# Mutations in an antibody Fv directed at a nitrile hydratase beta subunit domain

A loop tryptophan lies at the heart of the site on the target, a nitrile hydratase beta subunit domain-containing protein from Delftia. The binder is an antibody Fv. All structures and binding outcomes here are computed, with no affinity measurements behind them.

Target sequence: MPAMPIDPTHPKHTVHQRVVAGFAGHWKAHGDKYPQRFRLPPEELYHLDHVMHKGEHPGTMWGVPLDADPNTRGEMIAIDGTVVSIAPADPAPAA

Starting binder: VH: EVQLLESGGGVVQPGGSLRLSCAASGFDLYYSMMNWVRQAPGRGLEWVSAIFGVVDKEYYADSVKGRFTISRDNSKNTLYLQMNSLRAEDTAVYYCAKHTYEYSDGKRIIKLDYWGQGTLVTVSS VL: DIVMTQSPLSLPVTPGEPASISCRSSQSLVDDDGQNKLDWYLQKPGQSPQLLIYLASNRLSGVPDRFSGSGSGTDFTLKISRVEAEDVGVYYCMQSLTTKLTFGQGTRLEIK

Computed backbone of the complex, before any changes:
């Protein structure tokens, strides 16, 4: 996977990378099948929708729903119902 | 509107090489699964290759594996098919085609609904 | 590979009469969401293929309602209630259950 061309240190950009990694891991583990859904913090979902604007419906990626959930740091529901974390490794330091 | 335009076809001798292009507009091909499908003269449709650009995952029909390479250039929104070691049986019109993705009533919908006009590749002595 | 078999391969039809095309797959096309991953295409003379029916029975927007798809599992049918001259071409079924797409051999519809 080539490196992304935009600022990799931006917190909202890393949600895009985490969701993509979720899809990639699921395809590898489940024979190219798609997960049921993702759950993301509302602010991250908003940012992701702006990145994916062209040709996609808001709140979905490749036909998979992306749900807003204020109580998660990021998760993927696999095809078999298993909950897989896609949370960031560490929270950003306090300013 | 979505548009796909293939180019780069021509006449080439067996063992030669050719690179096909598919210029895309109206969508970002980075987020789509893109396909090459070919049709030999008087024959049916045959899927050749696909790429899922955001993860750079490539797929090939057995008949072309090791000889053809699918790729993309996101800055030009253009899909490529590099064809090496060409054989007479590779003679065909080559189409690029795009999947469309929807989610409705709890169900994923995936359609292969946009096709280019095709470019002719002729492999002959 | 999933093999797709169409019949008939050649279908001469008098204008205004119905037409029916059969498609059979070597394995079930029902995916984990309960949907049949079977699409129908028409390739008119000199044109690229165009999608008519997706998921066995859903017409793409702009496709006339004289076209209908049915079937499930391994057996599918495309019907044209009244054939018109513009319907001439080759019809293909295609499975999309797997990333490696496969097509039927095609059914050439001609006006008698």
């Amino acid at each position: 996977m080539p490196a992304m061309p935009i600022d990799p240190t931006h917190p909202k950009h890393t949600v895009h990378q985490r969701v993509v990694a979720g899809f990639a891991g699921h395809w590898k583990a489940h024979g190219d099948k798609y997960p049921q859904r993702f759950r993301l913090p509302p602010e991250e979902l908003y940012h992701l929708d702006h990145v994916m604007h062209k040709g996609e419906h808001p709140g979905t990626m490749w036909g998979v729903p992306l749900d807003a959930d204020p109580n998660t740091r990021g998760e993927m529901i696999a095809i078999d119902g298993t909950v897989v974390s896609i949370a960031p490794a560490d929270p950003a330091p306090a300013a | 509107e979505v548009q796909l335009l293939e180019s780069g076809g021509g006449v080439v001798q067996p063992g030669g090489s050719l690179r096909l292009s598919c210029a895309a507009s109206g969508f970002d091909l980075y987020y789509s699964m893109m396909n090459w499908v070919r049709q030999a003269p008087g024959r049916g449709l045959e899927w050749v290759s696909a790429i899922f650009g955001v993860v750079d995952k490539e797929y090939y029909a057995d008949s072309v594996k090791g000889r053809f390479t699918i790729s993309r250039d996101n800055s030009k929104n253009t899909l490529y098919l590099q064809m090496n070691s060409l054989r007479a049986e590779d003679t065909a019109v080559y189409y690029c085609a795009k999947h469309t993705y929807e989610y409705s009533d709890g169900k994923r919908i995936i359609k292969l609904d946009y096709w280019g006009q095709g470019t002719l590749v002729t492999v002959s002595s | 590979d999933i093999v797709m078999t169409q019949s008939p391969l050649s279908l001469p039809v008098t204008p205004g009469e119905p037409a029916s095309i059969s498609c059979r797959s070597s394995q079930s096309l029902v995916d984990d969401d309960g949907q049949n991953k079977l699409d129908w295409y028409l390739q008119k003379p000199g044109q690229s293929p165009q999608l008519l029916i997706y998921l066995a029975s859903n017409r793409l927007s702009g496709v006339p309602d004289r076209f209908s798809g049915s079937g499930s599992g391994t057996d599918f049918t495309l019907k044209i209630s009244r054939v018109e001259a513009e319907d001439v071409g080759v019809y293909y079924c295609m499975q999309s259950l797997t990333t490696k797409l496969t097509f039927g051999q095609g059914t050439r519809l001609e006006i008698k």

Numbering is sequential along each chain. Binder residues are marked HC (heavy chain) or LC (light chain); unmarked residues are the target's. Initially, the heavy chain surrounds that tryptophan, Trp62, and nearby Trp27, while Asp32 and Lys33 form salt bridges with the binder. Each variant is made from, and compared with, the best design so far, called the reference.

## 1. HC Asp56→Glu

HC Asp56, in CDR-H2, grazes Pro2. The variant is predicted to bind about as strongly as the reference, which stands. The longer acid finds no lasting partner, suggesting that this peripheral contact matters little.

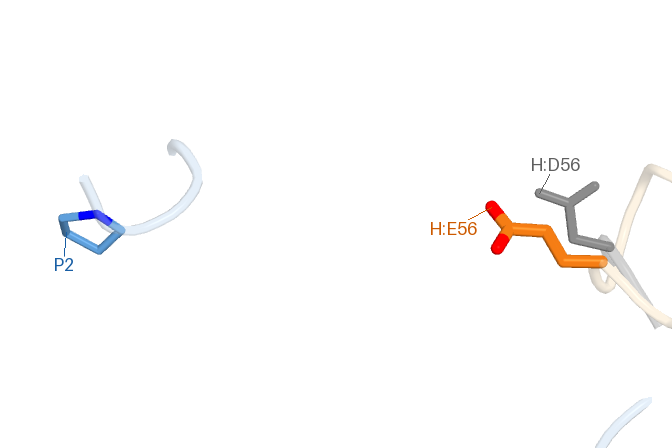
HC Asp56→Glu near Pro2, with the old side chain gray, the new one orange and target residues blue. Throughout, dashed lines are the polar contacts of just the one model drawn; the text counts only contacts that most of the models share.

## 2. HC Tyr101→Phe

HC Tyr101, in CDR-H3, rests against Trp62. Put simply, the mutation makes the modelled binder stick more tightly, and it is carried forward. HC Phe101 keeps Trp62 and adds Tyr34, which HC Phe52 now also reaches. A ring without a hydroxyl may settle more easily among these aromatics.

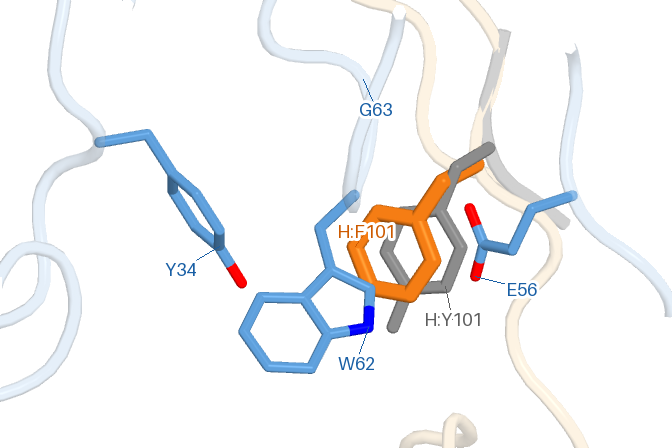
HC Tyr101→Phe with Tyr34, Trp62 and Gly63.

## 3. HC Phe52→Met

HC Phe52, in CDR-H2, lies against Trp27, Tyr34 and Trp62. With methionine here, predicted binding improves, and this variant becomes the reference. The same partners remain, while HC Tyr103 trades packing on Gly63 for a hydrogen bond to Arg37. A flexible nonpolar chain may fit between the rings better than a rigid phenyl group.

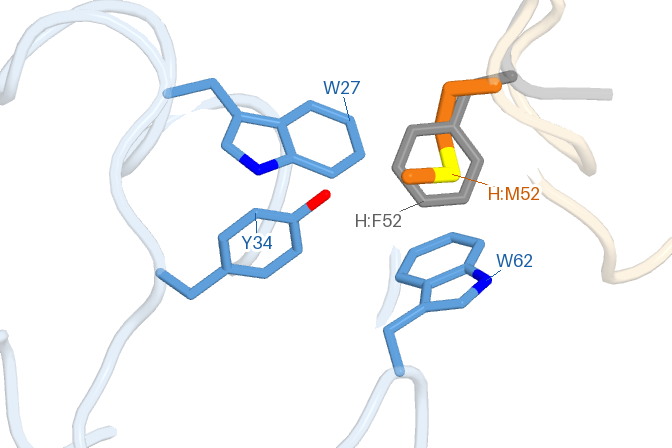
HC Phe52→Met with Trp27, Tyr34 and Trp62.

## 4. HC Asp28→Ser/HC Ile110→Val

HC Asp28, in CDR-H1, brushes Lys54; HC Ile110, in CDR-H3, has no persistent target contact. Carrying both mutations, the modelled complex appears more stable, and both are kept. Neither new residue holds a target contact, so the interface does not explain the gain, and neither can be credited alone.

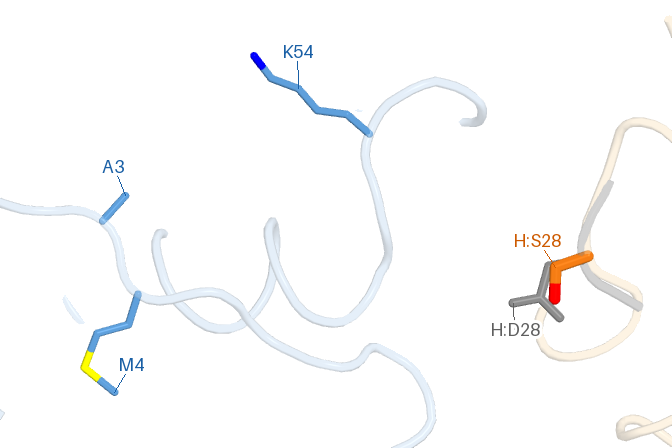
HC Asp28→Ser with Ala3, Met4 and Lys54.

## 5. HC Met34→Leu

HC Met34, in CDR-H1, does not engage the target. Computed binding matches that of the reference, so methionine stays. Leucine makes no contact either, as might be expected of a conservative exchange away from the interface.

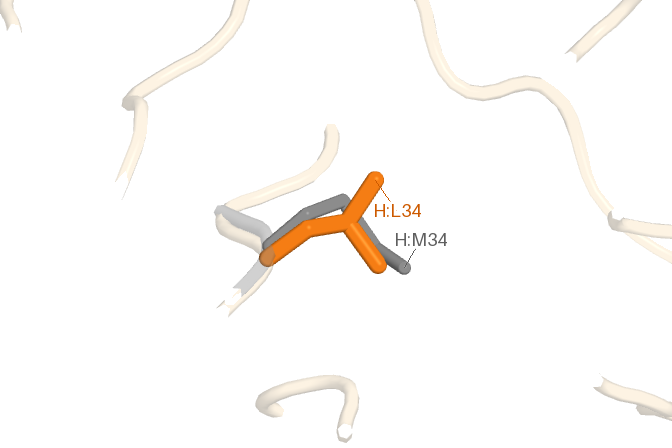
HC Met34→Leu, with no target residue close enough to draw.

## 6. LC Asp31→Trp

LC Asp31, in CDR-L1, forms a salt bridge with Lys33. The mutated binder is predicted to stick far less tightly and is discarded. Tryptophan leans on Lys33 without pairing with its charge, and its bulk probably suits this polar spot poorly.

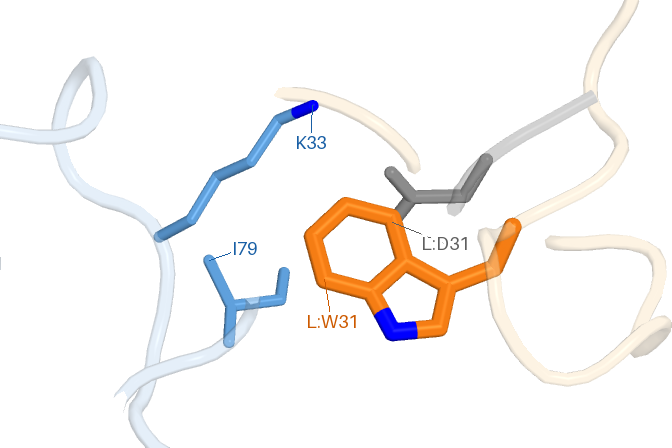
LC Asp31→Trp with Lys33 and Ile79.

## 7. LC Thr99→Val

LC Thr99, in CDR-L3, only skims Asp32. Were this mutation made, binding would be expected to stay much the same, and it is not adopted. Valine is similar in shape and skims Asp32 too, so the hydroxyl seems dispensable.

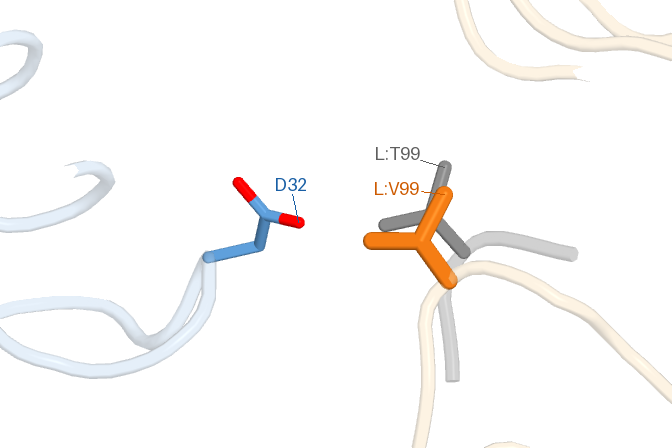
LC Thr99→Val beside Asp32.

## 8. HC Leu29→Phe

HC Leu29, in CDR-H1, has no regular partner on the target. With phenylalanine, the predicted complex appears more stable, making this the new reference. The ring also stays off the target. It might support the loop from within, but the contacts offer no explanation.

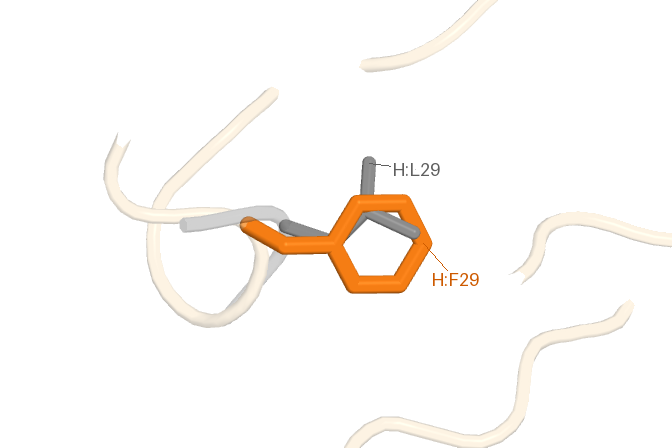
HC Leu29→Phe, with no target residue within drawing range.

## 9. HC Tyr103→Trp

HC Tyr103, in CDR-H3, hydrogen-bonds to Arg37 and lies against Pro65. The variant is predicted to bind about as strongly as the reference, which is retained. Tryptophan keeps Pro65 but loses the hydrogen bond, suggesting that an aromatic face against the proline can suffice.

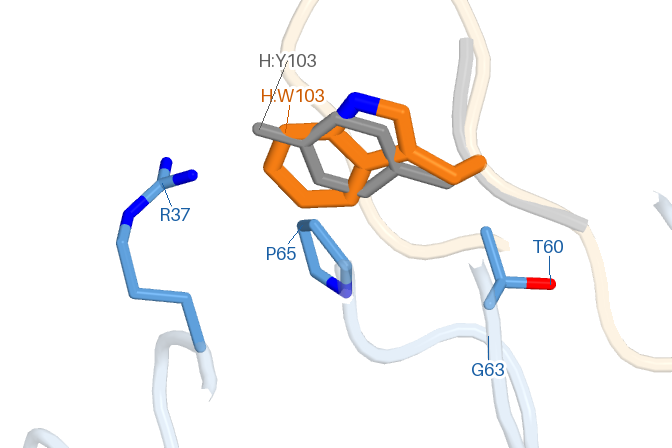
HC Tyr103→Trp with Arg37, Gly63 and Pro65.

## 10. LC Leu97→Gln

LC Leu97, in CDR-L3, makes glancing contact with Lys33. In the prediction, the binder sticks much as before, and leucine remains. Glutamine drops the contact, which probably contributes little.

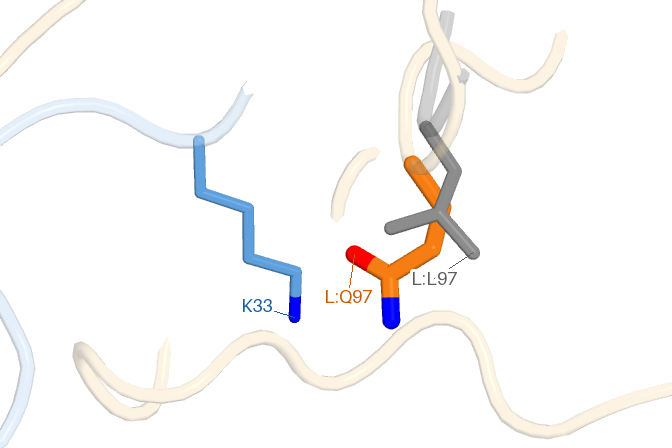
LC Leu97→Gln near Lys33.

## 11. HC Gly53→Ser/HC Tyr103→Asn

HC Gly53, in CDR-H2, just reaches Trp62, while HC Tyr103 engages Arg37 and Pro65. Together these mutations would be expected to compromise binding, and neither is kept. HC Ser53 has no stable contact, HC Asn103 exchanges both partners for a hydrogen bond to the Gly63 backbone, and HC Met52 loses Tyr34. Removing the ring from Pro65 is a plausible cause, but the serine may share responsibility.

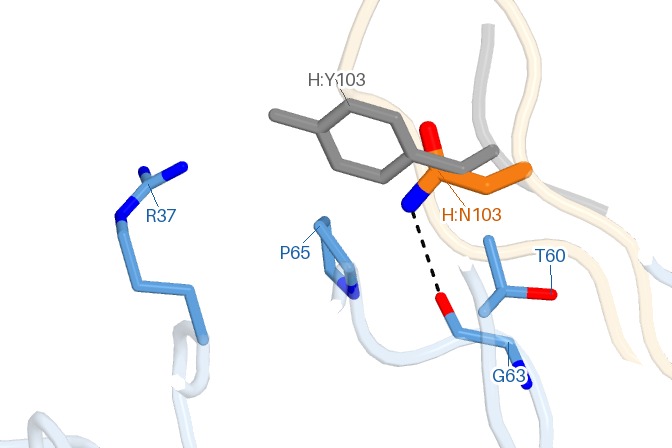
HC Tyr103→Asn with Arg37, Gly63 and Pro65.

## 12. HC Ser28→Gly

HC Ser28 maintains no target contact. The modelled complex with glycine appears about as stable as the reference, so serine is retained. Glycine merely grazes Lys54, suggesting that the serine side chain adds little.

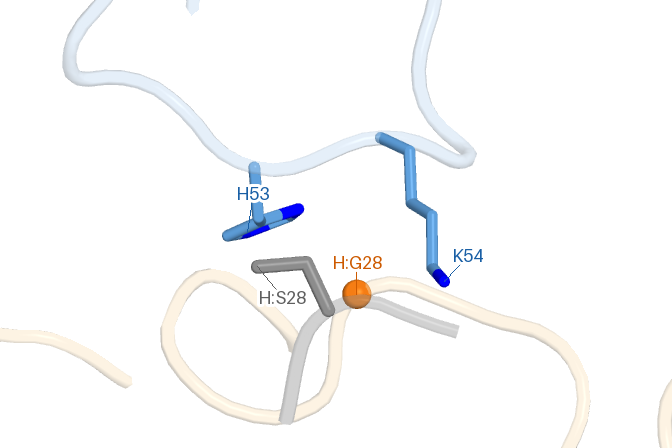
HC Ser28→Gly near His53 and Lys54.

## 13. LC Asp31→Phe

This mutation replaces the acid paired with Lys33. The variant is predicted to bind less strongly than the reference and is set aside. Phenylalanine contacts Lys33 and Ile79, while LC Asp32 loses its packing on Ile79. As with tryptophan, a large ring seems to intrude on this polar edge.

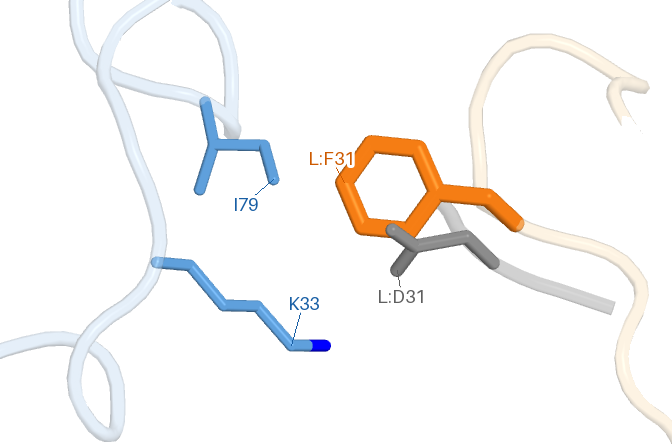
LC Asp31→Phe with Lys33 and Ile79.

## 14. HC Val55→Met

HC Val55, in CDR-H2, sits against Trp27. With methionine, the binder is predicted to stick just as before, and valine stays. The longer chain additionally reaches Val20 and Trp62, but the cost of ordering it may offset the extra packing.

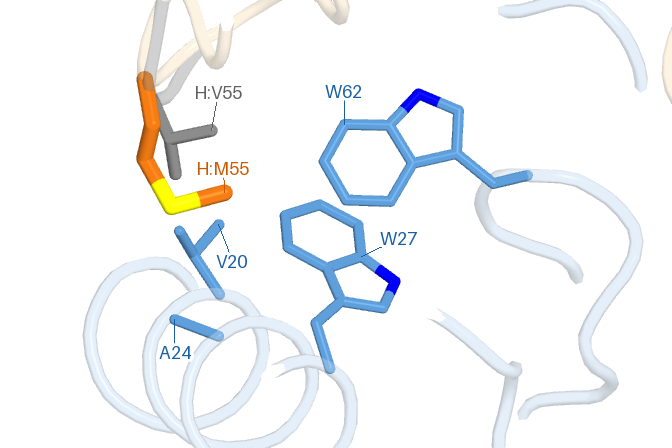
HC Val55→Met with Val20, Trp27 and Trp62.

## 15. LC Asp31→Asn

Here the salt-bridge partner of Lys33 becomes a neutral amide. Predicted binding is essentially untouched, and the reference stands. Asparagine holds no target contact, so the bridge appears expendable, perhaps because LC Asp32 lies alongside. The penalties for tryptophan and phenylalanine therefore more likely reflect bulk or hydrophobicity than lost charge.

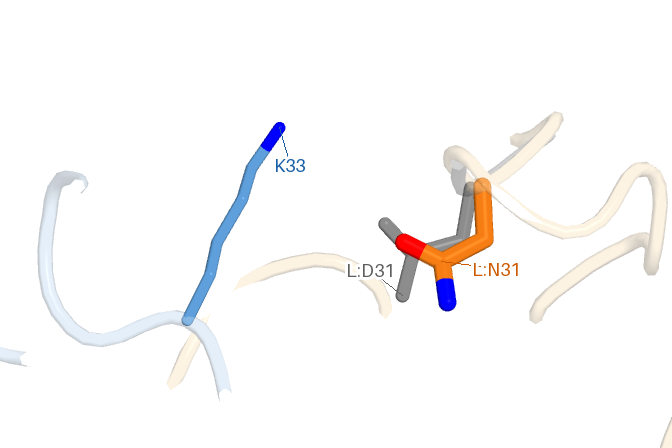
LC Asp31→Asn beside Lys33.

## 16. HC Lys57→Glu

HC Lys57, in CDR-H2, lies along Trp27 and forms a salt bridge with Asp32. Carrying glutamate, the modelled complex appears less stable, and the mutation is rejected. The new residue only brushes Ala24, and the binder shifts. HC Met33 gains Trp27 and Trp62, HC Val54 moves from Trp62 to His16, HC Met52 loses Tyr34, and HC Tyr31 loses its hydrogen bond to His16. Repulsion from Asp32 plausibly drives this rearrangement.

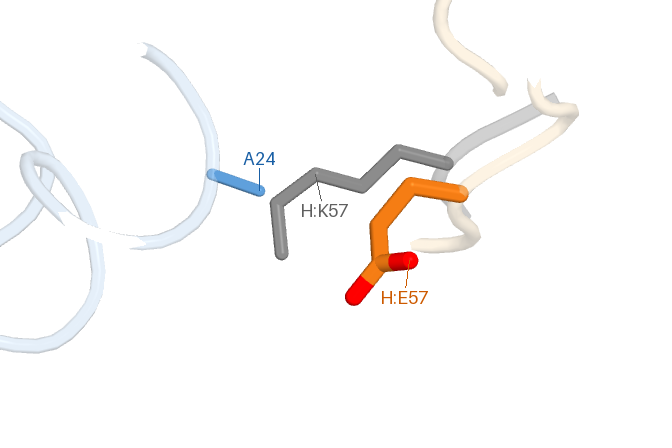
HC Lys57→Glu near Ala24, with the old binder overlaid on the new pose.

## 17. HC Tyr31→Met

HC Tyr31, in CDR-H1, packs against His16 and Met52, hydrogen-bonds to His16, and makes a backbone hydrogen bond with Trp62. Computed binding of the variant is on a par with the reference, so tyrosine remains. Methionine packs against Met61 and Trp62 instead, although HC Met52 loses Tyr34. The backbone bond survives and, with the new packing, may explain the tolerance.

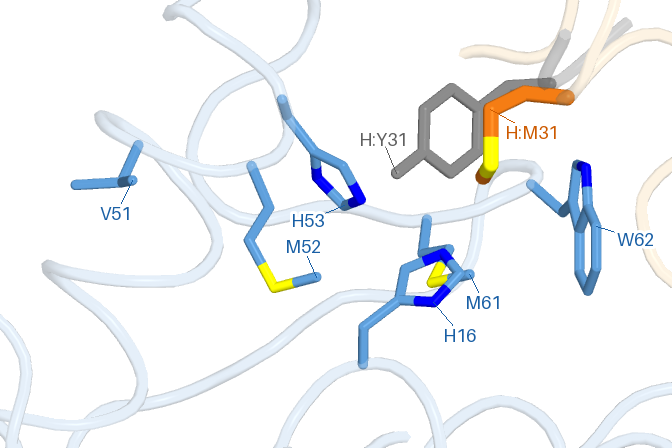
HC Tyr31→Met with His16, Met52, Met61 and Trp62.

## 18. HC Met52→Arg

HC Met52 nestles among Trp27, Tyr34 and Trp62. With arginine, the modelled binder sticks about as tightly as before, and methionine is kept. Arginine retains Trp27, loses Trp62, forms a salt bridge with Asp32 and hydrogen-bonds to Tyr34. HC Tyr59 and LC Thr99 also gain hydrogen bonds to Asp32. These polar gains may only balance lost packing and the cost of shedding water.

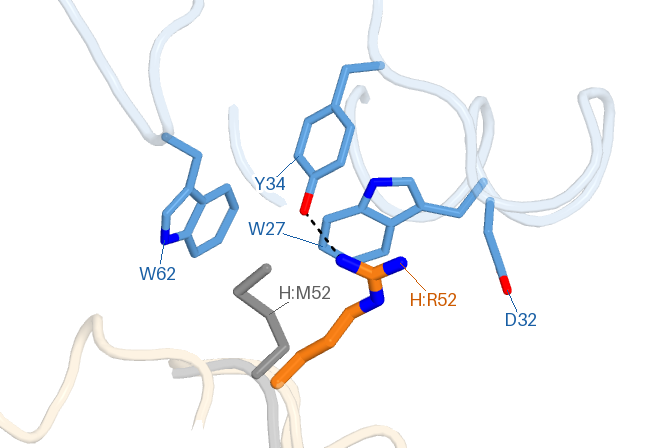
HC Met52→Arg with Trp27, Asp32, Tyr34 and Trp62.

## The resulting design

The best design is variant 8, combining HC Asp28→Ser/HC Leu29→Phe/HC Phe52→Met/HC Tyr101→Phe/HC Ile110→Val. It is predicted to bind far better than the starting Fv, with a confidently modelled interface.

Final binder: VH: EVQLLESGGGVVQPGGSLRLSCAASGFSFYYSMMNWVRQAPGRGLEWVSAIMGVVDKEYYADSVKGRFTISRDNSKNTLYLQMNSLRAEDTAVYYCAKHTFEYSDGKRIVKLDYWGQGTLVTVSS VL: DIVMTQSPLSLPVTPGEPASISCRSSQSLVDDDGQNKLDWYLQKPGQSPQLLIYLASNRLSGVPDRFSGSGSGTDFTLKISRVEAEDVGVYYCMQSLTTKLTFGQGTRLEIK

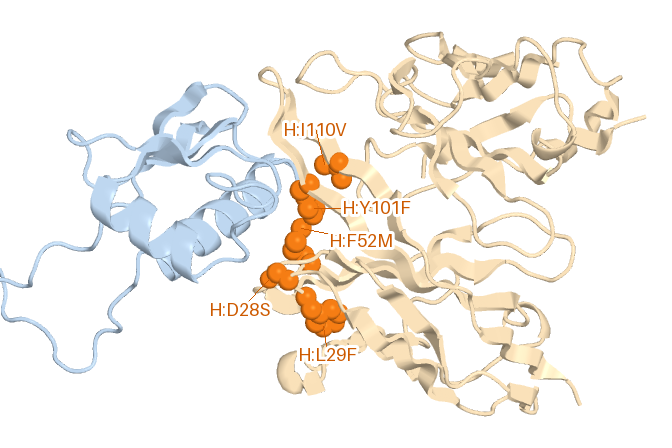
The final complex, with the target pale blue, the binder pale orange and side chains that differ from the start as orange spheres.

## What the target wants

The predictions favor nonpolar packing around Trp27, Tyr34 and Trp62, supplied by a flexible methionine at HC 52, phenylalanine at HC 101 and valines at HC 54 and 55. Arginine at HC 52 or methionine at HC 55 is tolerated without benefit. HC 31 accepts tyrosine or methionine, both preserving the backbone bond to Trp62, and HC Arg108, never varied, contacts Tyr34, Gly63 and the Trp62 backbone. Away from direct contact, the models prefer phenylalanine at HC 29 and the pairing of HC Ser28 with HC Val110.

Around this core, they favor lysine at HC 57 facing Asp32, an aromatic ring at HC 103 against Pro65, and a small polar residue at LC 31, near the contact of LC Asp32 with Lys33 and Ile79. They argue against an acid at HC 57, bulky aromatics at LC 31, and combining HC Ser53 with HC Asn103.